Engineer: Which surface does this nanobody cover on its target, an NlpC/P60 domain-containing protein from Flavobacteriales?

Target sequence: MRLSIVITLLLSSYFSFSMMTPDSCISVNKADTFCESGLDLDSCSYLPLYKSSYDWLGVPYHYAGTSKKGVDCSGFVKAVFKEVYNIQLKGSASHIYSNCTPIDQEDLQEGDLVFFKINKSRISHIGIYLQNGFFVHASVSRGVMVNNLSEKYYKKYYYSGGRLANND

Starting nanobody: EVQLVESGGGLVQPGGSLRLSCAASGFNFPFYAMAWFRQAPGKEREFVAESNLLGKTKYGASVVGRFTMSRDDSKNTVYLQMNSLRAEDTAVYYCAARNPFINPDEYQYWGQGTLVTVSS

Predicted complex (target, then binder):
Amino acid sequence: MRLSIVITLLLSSYFSFSMMTPDSCISVNKADTFCESGLDLDSCSYLPLYKSSYDWLGVPYHYAGTSKKGVDCSGFVKAVFKEVYNIQLKGSASHIYSNCTPIDQEDLQEGDLVFFKINKSRISHIGIYLQNGFFVHASVSRGVMVNNLSEKYYKKYYYSGGRLANND
Amino acid sequence: EVQLVESGGGLVQPGGSLRLSCAASGFNFPFYAMAWFRQAPGKEREFVAESNLLGKTKYGASVVGRFTMSRDDSKNTVYLQMNSLRAEDTAVYYCAARNPFINPDEYQYWGQGTLVTVSS
């Protein structure tokens, strides 16, 4: 069971075409330390993002929260962007989106933002894209966790990706 | 190809000390939680210690205070310093790695093990 899950994820990551990026992920006929056709947790991942995200895992959801005692969806993203990229994001999920370049789901790169319209009328949820469909976010029901965009719930409410125009 | 290669096992007298090493390759070591497990003959595999990717460690109750785990991300290596060894510490010791973001309670990679024998 565990091995099958790992094989499926690895095969998916090696055969994906849409996630190639101009980032520092360069391949010279190799798949061991560089990404050829997509993002891989082991080879193209920006370590500070994953360390920060790991440190936040399990922090409970709290409306308008901004700390390790409780955090909401935009508060979590703001905290990680400050810690990892030294970027101060402001406002709600919808305000942050208004400052992004929209990114199609197939073009998402690590560090892009993902936005959801859970109540259909407005952007009401936000997360940070990692790779291979995985994103980290503060879930209302479970706190800070990792989910995948292919999950029925997130696929249903997915609105757009977003990329900030500046820095790095 | 992922490899975890344990070394440093051997025969040691009760009360003695031993230091195990596990050299890792084939994956981006700093992103993984690394752990030591052990299995005595006829027993189930027992958790010994884990170092998460932040460098924080936790220990199994049977070894806390006697064993110290450390990691060196620059060498892709983890260590287990075992002090005050007892006969019940006799086991094959395994190095393991898990990706805390995908399957937080499952270890995906395992070494072949190194035998530690505590005997007078």

Analyst: Mainly a helical stretch from target L47 to D55, with neighbouring strand residues such as S45, Y46 and V146. Numbering runs sequentially along each chain, with no antibody scheme. All structures and binding outcomes here are computed, and none has experimental support.

Engineer: Is predicted binding worse or better with binder mutations F31N and Q108Y?

Analyst: Worse, so the start remains the running best. In CDR1, F31 lies against target S45, Y46, L47 and Y50, while Q108 in CDR3 makes no lasting contact. The variant has no reliable placement. Losing the ring may cost nonpolar contact, but the mutations are not separated.

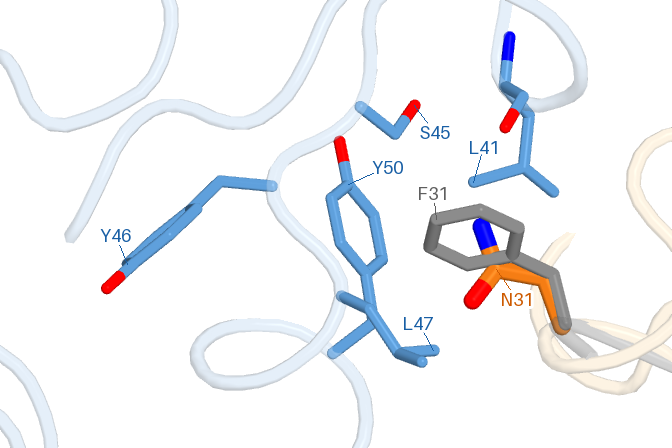
Binder F31N near target Y46, L47 and Y50, with the old side chain gray, the new one orange and target residues blue. In every panel, a dashed line is a polar contact in that particular model; only those that persist from model to model count as bonds in the text.

Engineer: Tell me what Y32R with F101E does to predicted affinity.

Analyst: It lowers it, and both are dropped. Binder Y32 has no steady contact, but F101 in CDR3 rests among target Y50, S53, Y54, L57 and V146. The variant's position is uncertain. Burying a carboxylate among those largely nonpolar groups is probably costly, though R32 may contribute.

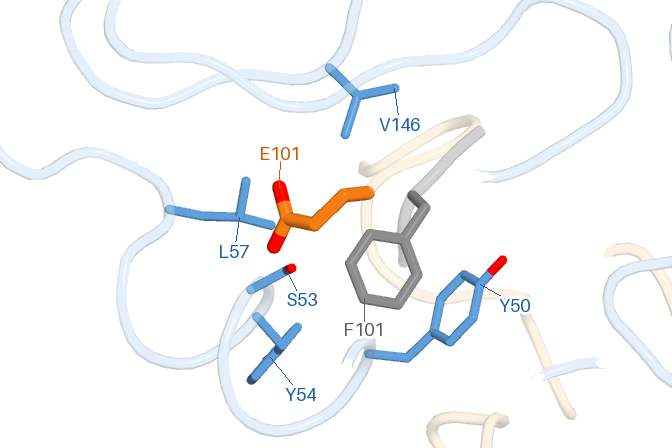
Binder F101E near target Y50, Y54, L57 and V146.

Engineer: Are F31T and L54N together likely to strengthen binding?

Analyst: Yes, the prediction improves, making this the running best. Binder T31 keeps only target Y50. In CDR2, L54 lay against target K51, Y54 and D55, whereas N54 hydrogen-bonds to D55 and the K51 backbone. The pose shifts: binder N28 leaves target D42 to hydrogen-bond with S45, and both N28 and P30 meet target F34. These gains may outweigh the lost ring.

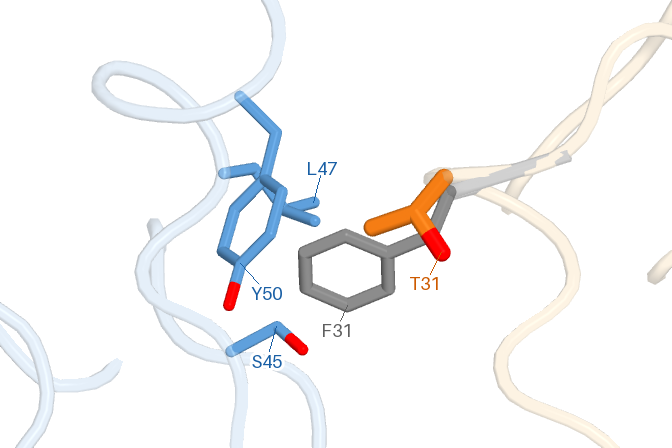
Binder F31T beside target S45, L47 and Y50.

Engineer: Would the N52D variant bind better or worse than the running best?

Analyst: Better, as modelled, and D52 is carried forward. This CDR2 residue touches target Y54 before and after, so the contacts don't explain the gain. A carboxylate might be a better partner for the tyrosine hydroxyl.

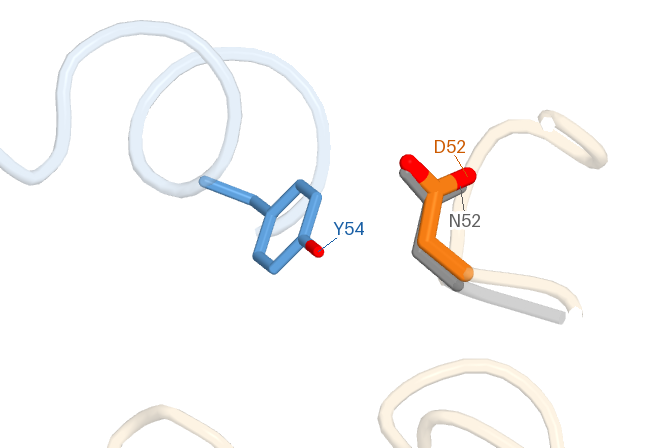
Binder N52D beside target Y54.

Engineer: Is modelled binding worse or better with T31F, A33V and N54Y?

Analyst: Better, and all three are kept. The restored F31 extends beyond target Y50 to F34, L41, S45, Y46 and L47. Binder V33 reaches target Y54, where alanine had no steady contact. Binder Y54 keeps the hydrogen bond to the target's K51 backbone, loses the one to D55, and leans on K51, Y54 and D55. Broader nonpolar coverage plausibly outweighs the lost hydrogen bonds, including binder N28's to target S45, but no mutation earns sole credit.

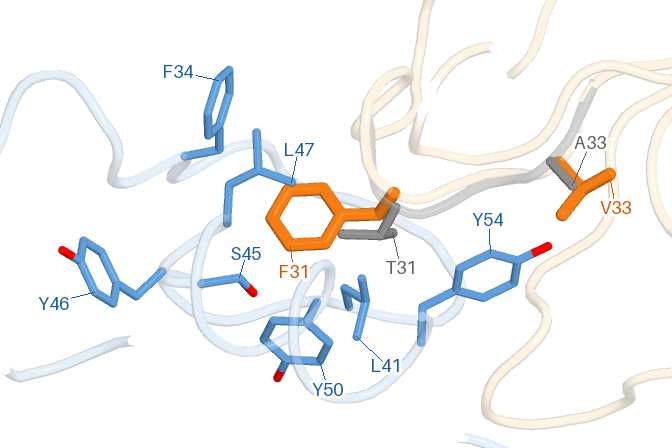
Binder T31F and A33V with target F34, L47, Y50 and Y54.

Engineer: What do L53V, P100S and Y109F do to expected affinity?

Analyst: They lower it sharply and are discarded. Binder L53 touches target K51 and Y54, P100 touches that same tyrosine, and Y109 has no regular partner. The variant finds no dependable pose. Shorter valine and more flexible serine could both loosen the hold around target Y54.

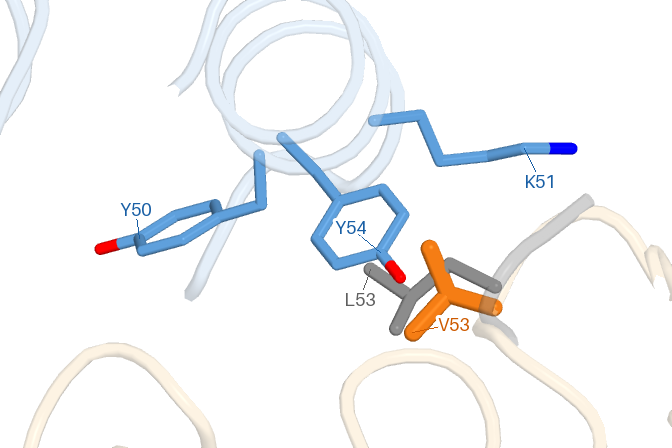
Binder L53V near target Y50, K51 and Y54.

Engineer: Is Y32N with Y109H likely to strengthen binding?

Analyst: No, the prediction is weaker, so the running best stands. Binder position 32 makes no steady contact either way, and H109 actually gains one with target F34. The contacts leave this loss unexplained; perhaps the tyrosines support the binder's own loops.

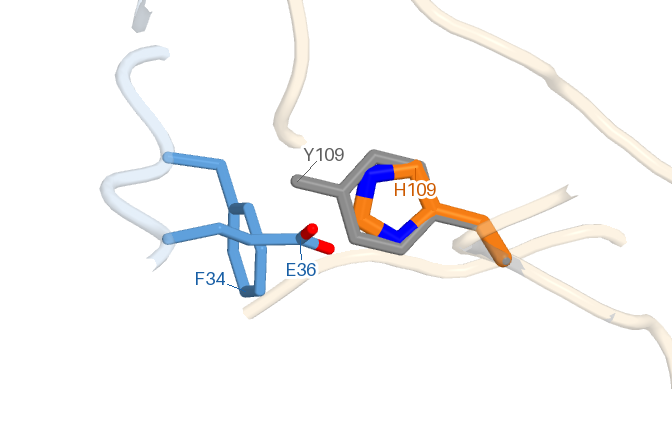
Binder Y109H near target F34 and E36.

Engineer: Would a variant with N28E and D52N bind better or worse than the running best?

Analyst: Far worse in the prediction, and neither stays. Binder N28 only grazes target F34, E36 and L41, and E28 holds no steady contact. In the running best, D52 hydrogen-bonds to target Y54, while N52 merely touches it. That fits the earlier gain from aspartate, although E28 might also be repelled by acidic target neighbours.

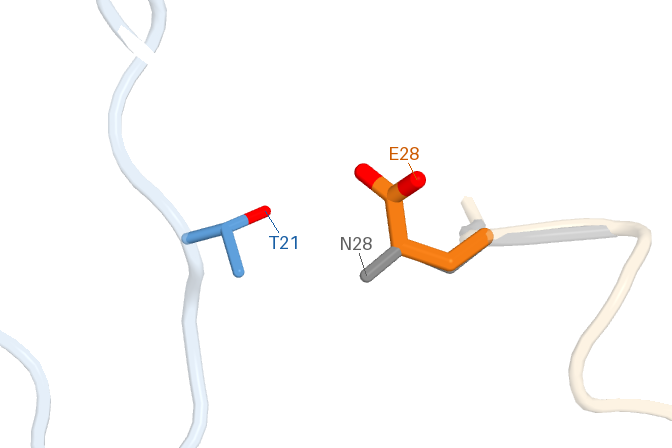
Binder N28E with target T21.

Engineer: Is predicted binding worse or better with binder L53F and Y54F?

Analyst: Much worse, so both are set aside. Binder L53 sits against target K51 and Y54, and binder Y54 hydrogen-bonds to the K51 backbone. The variant cannot be placed reliably. A rigid ring at 53 may crowd the helix, and position 54 loses its hydroxyl, but their shares are unknown.

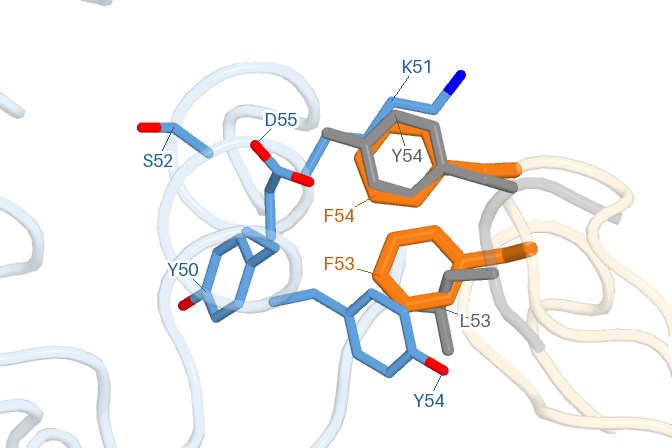
Binder L53F and Y54F near target K51, Y54 and D55.

Engineer: Tell me what G26D, F31L and L53H do to computed affinity.

Analyst: They reduce it greatly, and none is kept. Binder G26 has no steady contact, F31 spreads over the target patch around L47 and Y50, and L53 meets target K51 and Y54. No trustworthy pose emerges. Leucine offers less surface than the ring, histidine adds polarity, and replacing glycine could strain CDR1; any might matter.

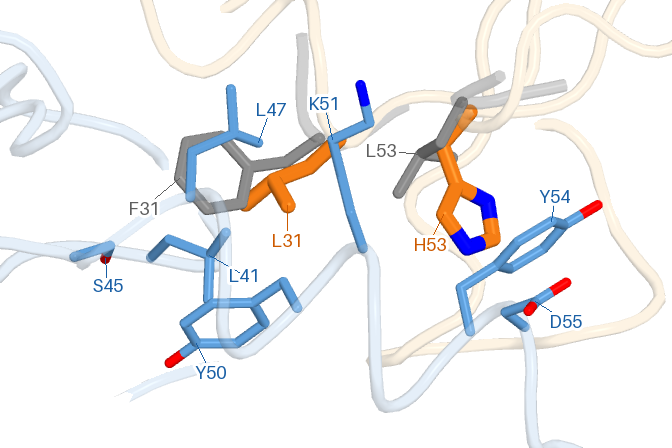
Binder F31L and L53H near target L47, Y50, K51 and Y54.

Engineer: Are G26D and F31L likely to strengthen binding when paired with F101T?

Analyst: No, predicted binding falls steeply, leaving the running best unchanged. Binder F101 contacts target Y50, S53, Y54 and V146, and small, polar threonine probably cannot fill that space. With the pose again unresolved, the recurring G26D and F31L are also suspects.

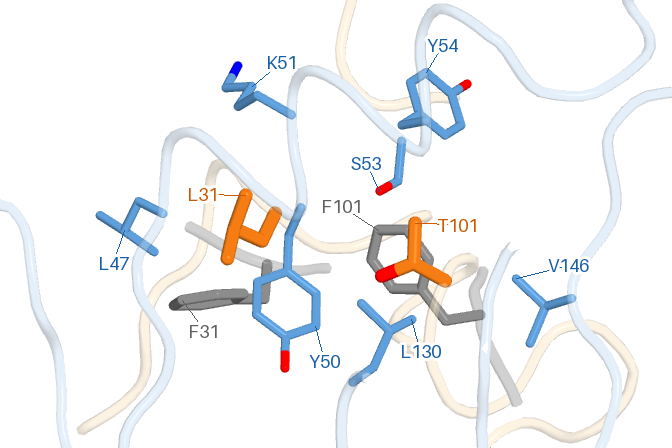
Binder F101T and F31L near target L47, Y50, Y54 and V146.

Engineer: Would the N28R variant bind better or worse than the running best?

Analyst: Worse, by prediction, so N28 stays. Where asparagine skims the target, arginine lies against L41 and D42 and hydrogen-bonds to the D42 backbone. These added contacts don't explain the decline, though immobilizing a long, flexible side chain may cost more than it returns.

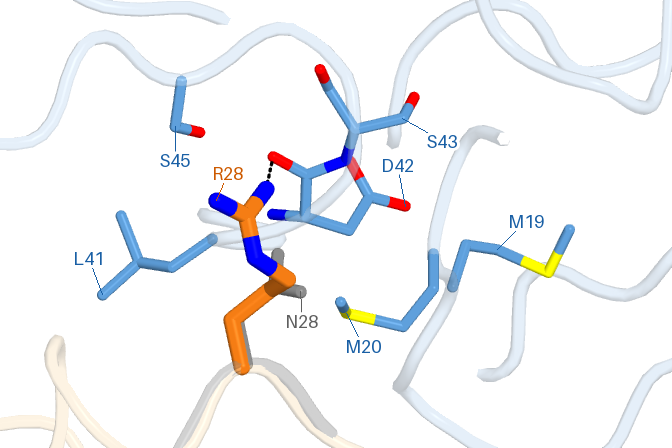
Binder N28R beside target L41, D42 and S45.

Engineer: Is modelled binding worse or better with N28P and F101R?

Analyst: Considerably worse, and both are left behind. Binder N28 sits at the interface edge and F101 against target Y50, Y54 and V146, but the variant has no credible placement. As with glutamate, a charge at 101 seems poorly suited to that nonpolar pocket. Proline could also distort CDR1.

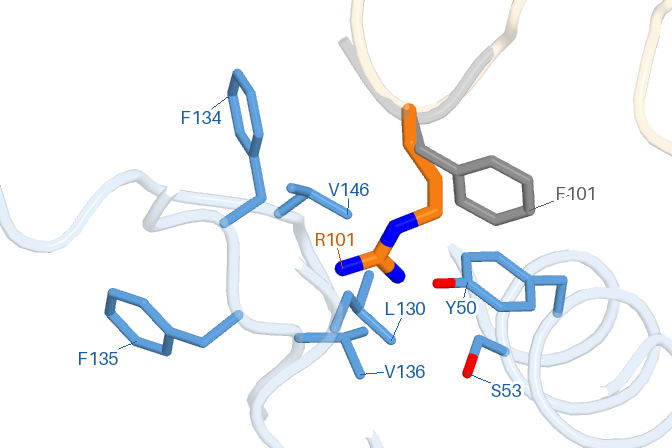
Binder F101R near target Y50, L130, F134 and V146.

Engineer: What do binder Y54L and F101M do to predicted affinity?

Analyst: They raise it, giving a new running best. Binder L54 gives up the backbone hydrogen bond but still touches target K51, Y54 and D55. M101 keeps the ring's partners and adds target L57, L130 and V136, perhaps because a flexible, unbranched chain can thread further in. The pose shifts: binder K56 forms a salt bridge with target D55, I102 meets Q131, and N28 meets F34, while binder L53 leaves K51. The credit belongs to the pair.

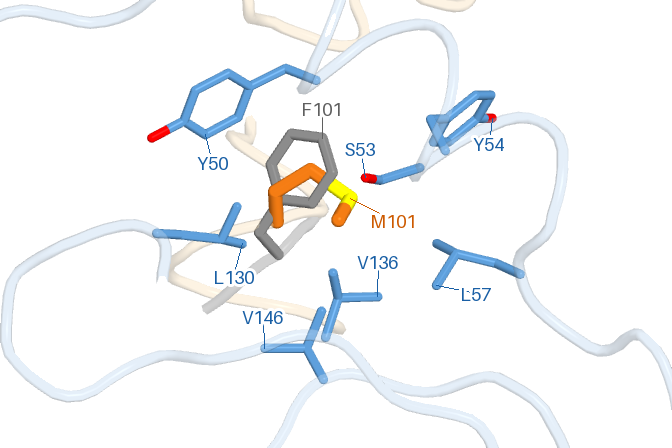
Binder F101M among target Y50, Y54, L57, L130, V136 and V146.

Engineer: Is V33M with M101L likely to strengthen binding?

Analyst: No, it is predicted to weaken it greatly, so V33 and M101 remain. Binder M33 still touches target Y54. L101 picks up target L39 but loses L130 and V136. The binder moves, breaking the salt bridge to target D55 and taking P30 and F31 off target F34. Branched leucine may fit the pocket poorly, or the longer M33 may displace the binder.

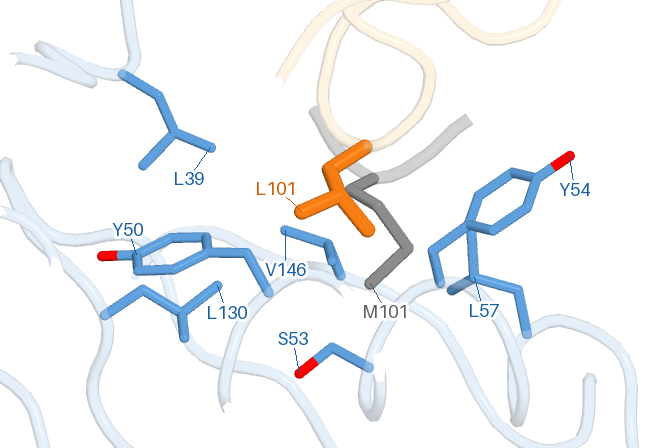
Binder M101L near target L39, Y50, Y54, L130 and V146.

Engineer: Would the D52E variant bind better or worse than the running best?

Analyst: Far worse, as computed, so it is not adopted. Binder D52 touches and hydrogen-bonds to target Y54, while the glutamate variant has no convincing pose. The charge is the same, which suggests that one extra methylene puts the carboxylate out of position.

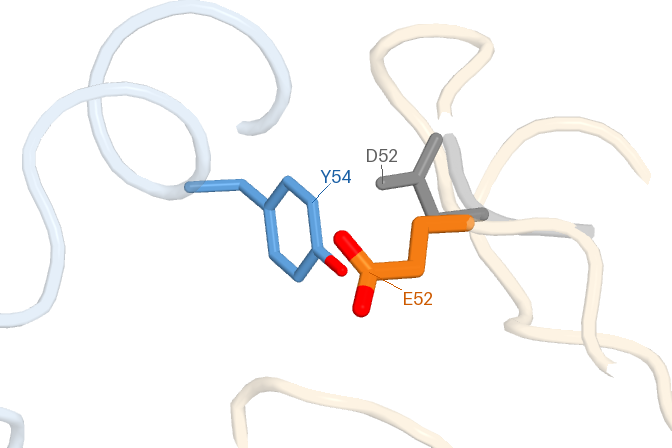
Binder D52E near target Y54.

Engineer: Which design is best overall?

Analyst: The one from the Y54L and F101M variant. Its net changes are A33V, N52D and F101M, its modelled interface is confident, and it is predicted to bind far better than the start.

Final nanobody: EVQLVESGGGLVQPGGSLRLSCAASGFNFPFYVMAWFRQAPGKEREFVAESDLLGKTKYGASVVGRFTMSRDDSKNTVYLQMNSLRAEDTAVYYCAARNPMINPDEYQYWGQGTLVTVSS

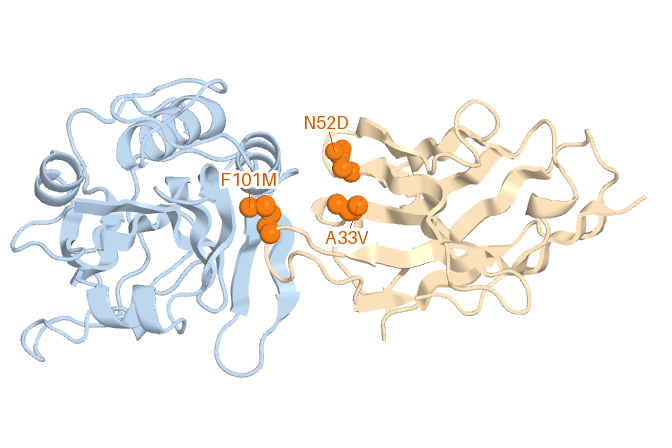
The whole final complex, with the target pale blue, the binder pale orange and side chains differing from the start as orange spheres.

Engineer: So what does this target want from a binder?

Analyst: The predictions favor a close fit around target Y54, supplied by binder V33, D52, L53, L54, P100 and M101. Aspartate at 52 has the clearest support, beating both asparagine and glutamate in single mutations. At 101 they favor a long, flexible, nonpolar side chain reaching target L130, V136 and V146, although methionine is never tested alone.

Binder F31 covers the target patch around F34, L47 and Y50, though threonine also appears there in an improved variant. Binder position 54 accepts leucine, asparagine or tyrosine in suitable company, and K56 offers a positive charge to target D55.

The predictions argue against lengthening D52 or putting arginine at 28. Less certainly, because other mutations accompany them, they disfavor charged or small polar residues at 101, replacements for L53 or P100, and losing the tyrosines at 32 and 109. Across these variants, fit appears to matter more than simply adding contacts.